The target is a cystatin domain-containing protein from Solanaceae.

Target sequence: MSDINPFSPEKKPNSAEEQSLWNRHLPRKYLKGEVMWNDDDFMPKDAKKEYIDVFRASYVLYFRQICESDGFDVDIYPGDAKAAIYTPYLEFEKEADMLMELSKHAIDDYNNVETNVHKYKVSSIEKVNYISTESCREYFITIKVDNLTLRTPLQTFQIHAYKGPHGENVVVLCRRKT

Starting antibody Fv, with heavy (HC) and light (LC) chains each numbered sequentially: VH: QVQLQESGPGLVKPSETLSLTCTVSGFSLSDYLWHWVRQAPGKGLEWLGVIPVSGPPRYNTPFTSRLTISVDTSKNQFSLKLSSVTAADTAVYYCARSGTISFDHWGQGTLVTVSS VL: EIVLTQSPDFQSVTPKEKVTITCRASQSVYIFLHWYQQKPDQSPKLLIKHATWLLSGIPSRFSGSGSGTDFTLTINSLEAEDAATYYCQQYNFGFWTFGQGTKLEIK

All structures and effects described here are model predictions, and none has been tested experimentally.

Under HC I101Y + LC Y91L, predicted binding is severely impaired. HC I101 in CDR-H3 only grazes target Y86, but LC Y91 in CDR-L3 hydrogen-bonds to target E138 and packs against E138 and H160. The variant cannot be placed reliably. Leucine cannot make that bond, a plausible cause, though either replacement could be responsible.

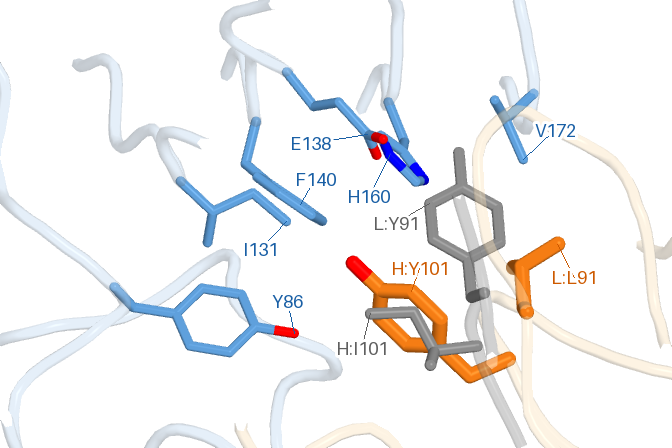
HC I101Y + LC Y91L near target Y86, E138 and H160, with old side chains gray, new ones orange and target residues blue. Dashes in these pictures mark polar contacts in a single prediction; a bond that most other predictions lack is treated as absent in the text.

Following LC Y91D + LC F93R, the complex shows much weaker predicted binding. LC F93 normally rests against target T133, C136 and E138. No dependable structure emerges, but two CDR-L3 rings become charged groups, and the aspartate may be repelled by target E138.

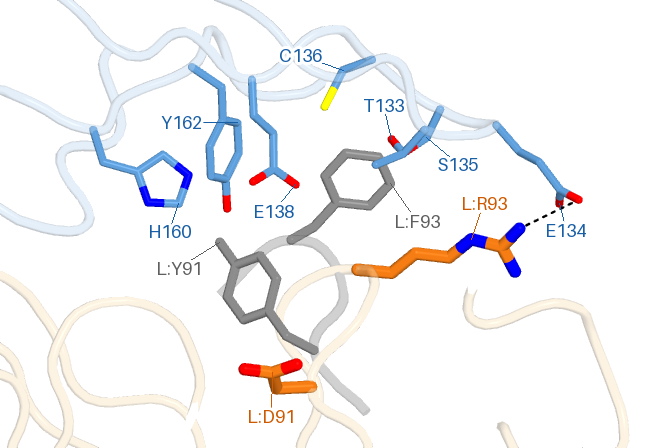
LC Y91D + LC F93R near target C136, E138, H160 and Y162.

After HC P52L, the binder is expected to hold the target more tightly than the baseline does. The CDR-H2 proline hardly reaches target V172, whereas leucine packs against L173, probably covering this hydrophobic strand better. LC H50 and LC W53 also gain packing, against target F63 and Y86 and against target V60, respectively. This becomes the baseline.

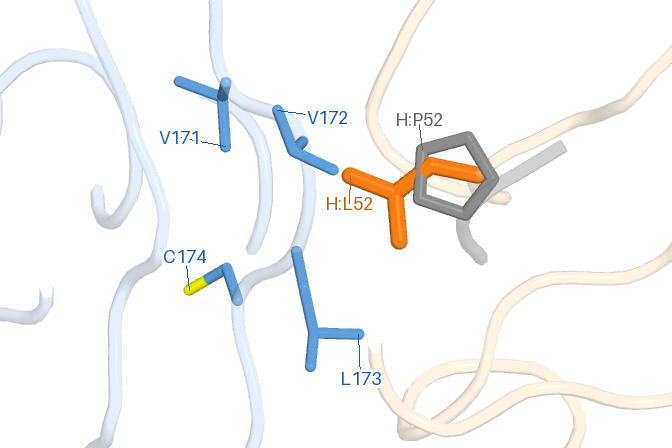
HC P52L beside target V171 to C174.

LC Y30L is classed as reducing predicted affinity. The CDR-L1 tyrosine lies against target I85 and T133 and hydrogen-bonds to the E134 backbone. Leucine keeps only I85, and LC I31 loses target Y86. Tyrosine's reach and hydroxyl seem useful for bridging these two target loops.

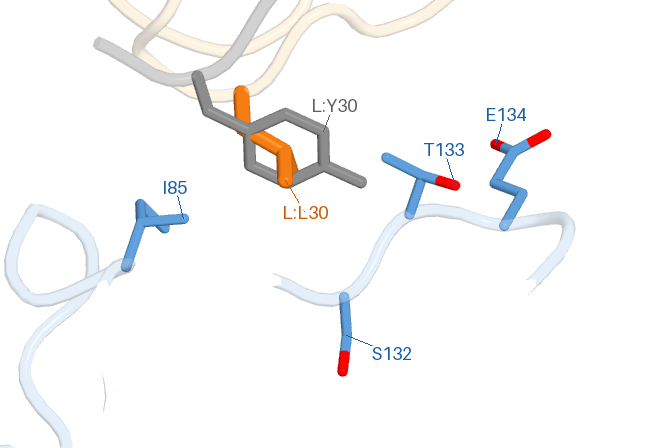
LC Y30L near target I85, T133 and E134.

HC L52V makes for a far worse binder in the model. Valine still meets target L173, but HC D31 loses its bond to the target R176 backbone, HC T100 loses target L173, and LC Y91 loses target H160. The shorter, beta-branched side chain may change how the whole Fv sits, and leucine stays.

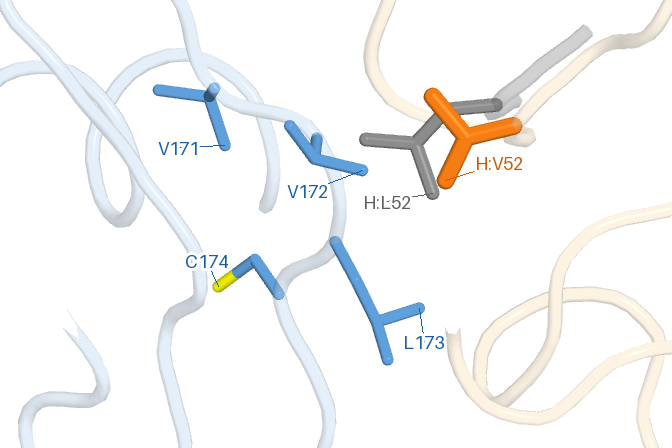
HC L52V beside target V171 to C174.

Computed binding under HC S54I + HC T100H is greatly impaired. In CDR-H2, isoleucine extends serine's contact with target D109 to A106, Y110 and C174. In CDR-H3, histidine keeps target D70 but trades H160 and L173 for F140. LC I31 also loses target F63 and Y86. The larger histidine may fit poorly, although this step does not separate the replacements.

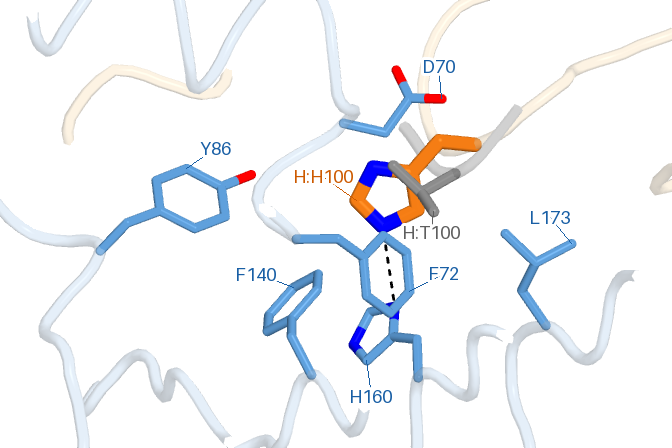
HC T100H among target D70, F140, H160 and L173.

Following LC F32L + LC F93M, the complex shows improved predicted binding. In CDR-L1, leucine keeps target Y86 while giving up I85 and I131. In CDR-L3, phenylalanine's packing against target C136 and E138 gives way to methionine's against S135, C136 and Y162, with backbone hydrogen bonds to E138 and Y162. Flexible methionine may help the loop recover these bonds, which the starting design also makes, but neither replacement is tested alone. Both enter the baseline.

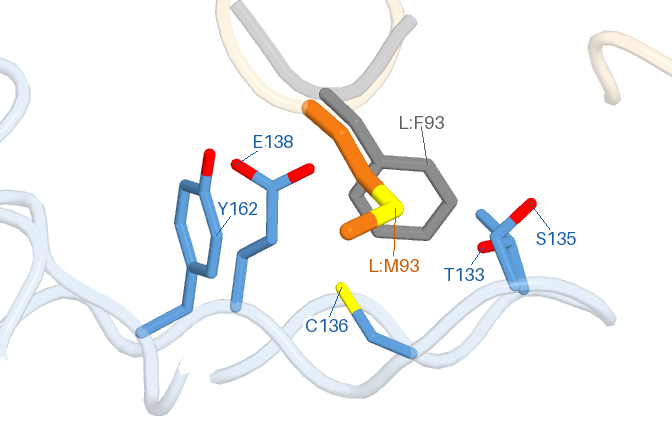
LC F93M near target S135, C136, E138 and Y162.

After HC L33Y, the modelled hold on the target is much looser than the baseline's. The CDR-H1 leucine touches target V172, while tyrosine adds L173 and hydrogen-bonds to the backbone of V171, V172 and L173. However, HC D31 loses target R175 and R176, and LC H50 loses target F63. The bulky ring seems to gain local bonds at the expense of the wider fit.

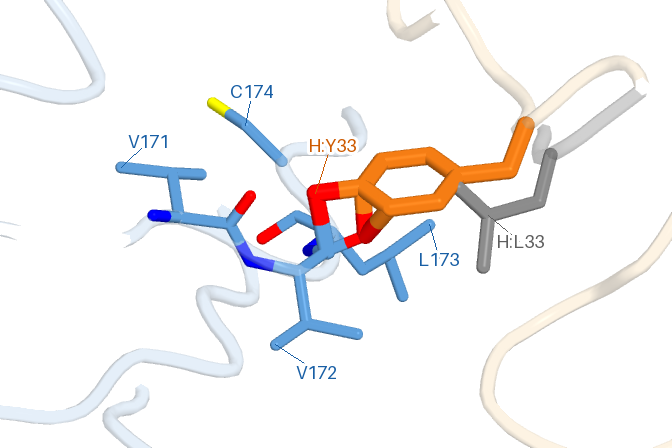
HC L33Y beside target V171 to C174.

LC L32V + LC Y91F is classed as strongly reducing predicted affinity. Valine only skims target I85 and Y86, where leucine packs against Y86. Phenylalanine touches target H160 and V172 but loses tyrosine's hydrogen bond and packing with E138. Both the shorter reach and the missing hydroxyl could contribute.

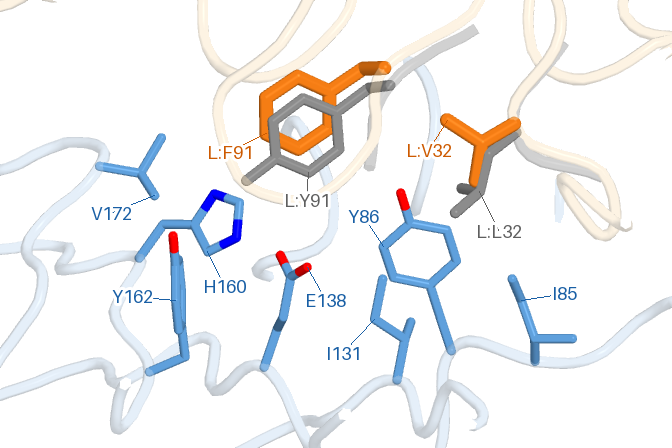
LC L32V + LC Y91F near target I85, Y86, E138 and H160.

HC G99I + LC Y91I makes for a much poorer predicted binder. The CDR-H3 glycine sits just within reach of target D70, L173 and R175, and LC Y91 bonds to target E138. The variant has no trustworthy placement, so crowding in CDR-H3 and loss of that bond are only possible explanations.

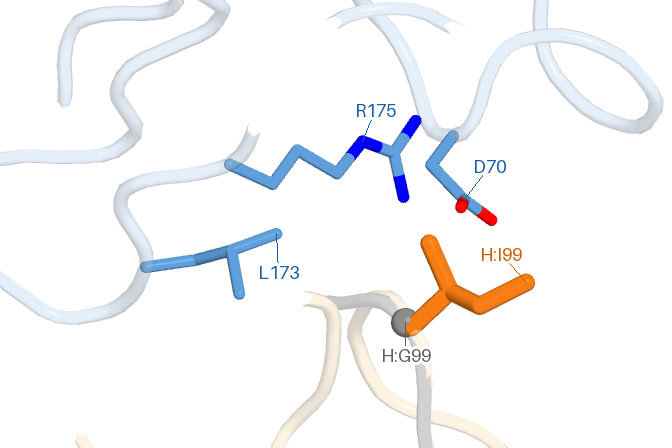
HC G99I laid onto the earlier design's pose, near target D70, L173 and R175.

Predicted binding under LC L32M + LC H50G is impaired. Methionine keeps leucine's contact with target Y86. The CDR-L2 histidine nestles against target F63, I66, C67 and Y86 and hydrogen-bonds to Y86, whereas glycine makes no lasting contact. Removing the histidine is the likelier cause, though LC I31 also loses target I85.

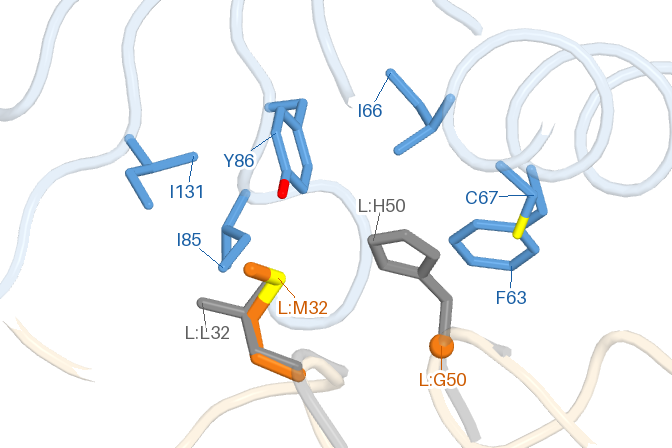
LC L32M + LC H50G near target F63, I66, C67 and Y86.

Following HC S28P + HC L33A, the complex shows stronger computed binding. HC position 28 only brushes target R176 as either residue, and alanine gives up most of leucine's contact with target V172. Meanwhile HC L52 gains target V171 and V172, and LC T52 gains target F63. Alanine may make room for HC L52, consistent with the cost of tyrosine here, while proline may stiffen CDR-H1. Their shares are unresolved, and both join the baseline.

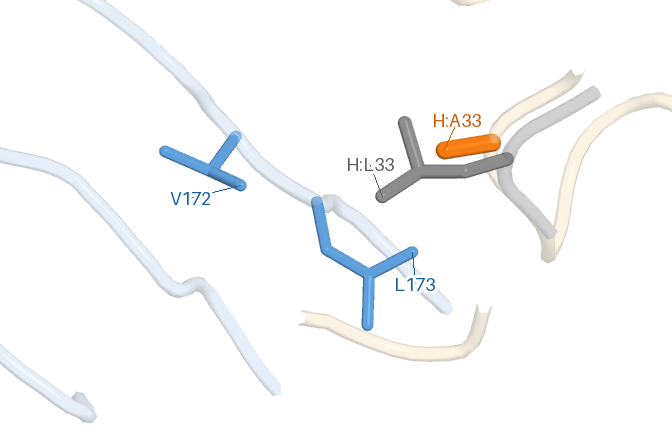
HC L33A beside target V172 and L173.

After HC Y32I + LC L54G, the binder is predicted to hold on more loosely than the baseline. The CDR-H1 isoleucine packs against target L173, which tyrosine scarcely reaches, but HC D31 loses target R175 and R176, and LC T52 loses target F63. LC position 54 has no stable target contact before or after, so any effect there is probably indirect, perhaps a more mobile CDR-L2.

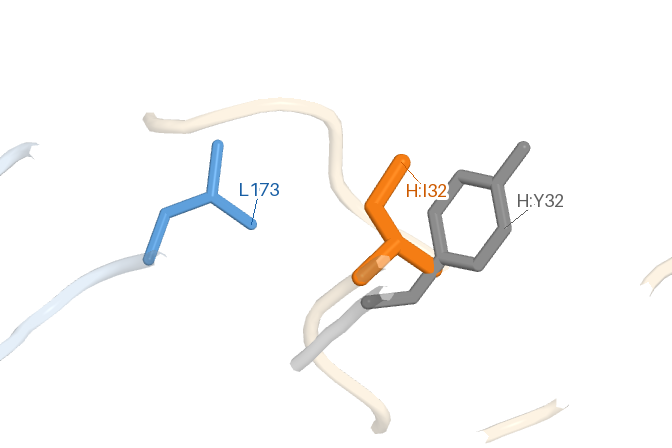
HC Y32I beside target L173.

HC T100V + LC N92D is classed as roughly neutral for predicted affinity. Valine, similar in size to threonine, keeps target F140 and exchanges H160 and L173 for D70. The CDR-L3 asparagine lightly touches target T133 and E138, while aspartate hydrogen-bonds to S135 but brings a like charge near E138. Gains and losses may cancel, and the baseline stands.

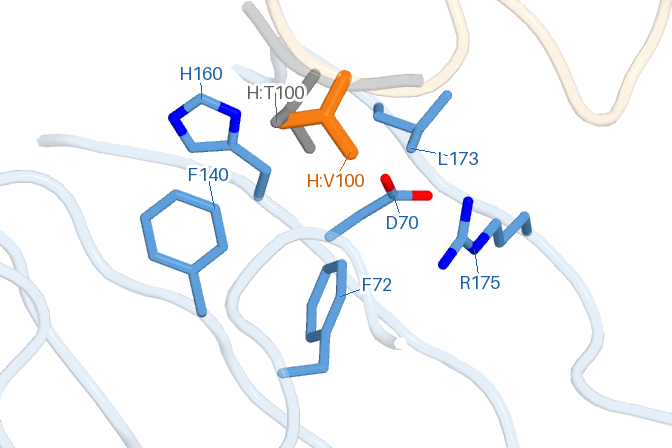
HC T100V among target D70, F140, H160 and L173.

The best design carries HC S28P + HC L33A + HC P52L + LC F32L + LC F93M. It has a confidently modelled interface and is predicted to bind far better than the start.

Final sequence: VH: QVQLQESGPGLVKPSETLSLTCTVSGFPLSDYAWHWVRQAPGKGLEWLGVILVSGPPRYNTPFTSRLTISVDTSKNQFSLKLSSVTAADTAVYYCARSGTISFDHWGQGTLVTVSS VL: EIVLTQSPDFQSVTPKEKVTITCRASQSVYILLHWYQQKPDQSPKLLIKHATWLLSGIPSRFSGSGSGTDFTLTINSLEAEDAATYYCQQYNMGFWTFGQGTKLEIK

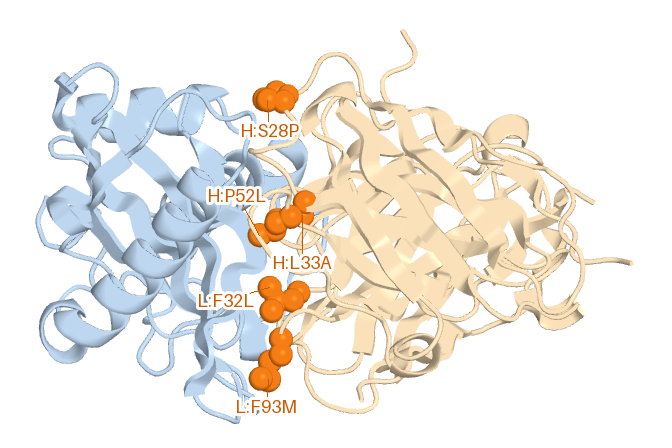
The final complex, with the target pale blue, the binder pale orange and side chains that differ from the start as orange spheres.

The predictions favor hydrophobic cover of the target's V171 to L173 strand by leucine at HC 52, rather than proline or valine. Nearby, they favor a small residue at HC 33, tested together with proline at HC 28, and keeping HC D31 against target R175 and R176. HC 100 appears to tolerate a threonine-sized side chain.

On the light chain, they favor tyrosine at LC 91 for target E138 and H160: every step that replaces it fares far worse, though always alongside another replacement. They also favor tyrosine at LC 30 across target I85 and T133, histidine at LC 50 between the target's C67 helix and Y86, and leucine at LC 32 paired with methionine at LC 93 for target Y86 and Y162. They argue against bulk at HC 33, charges at LC 91 and LC 93 together, and replacements that add local contacts while disturbing those elsewhere.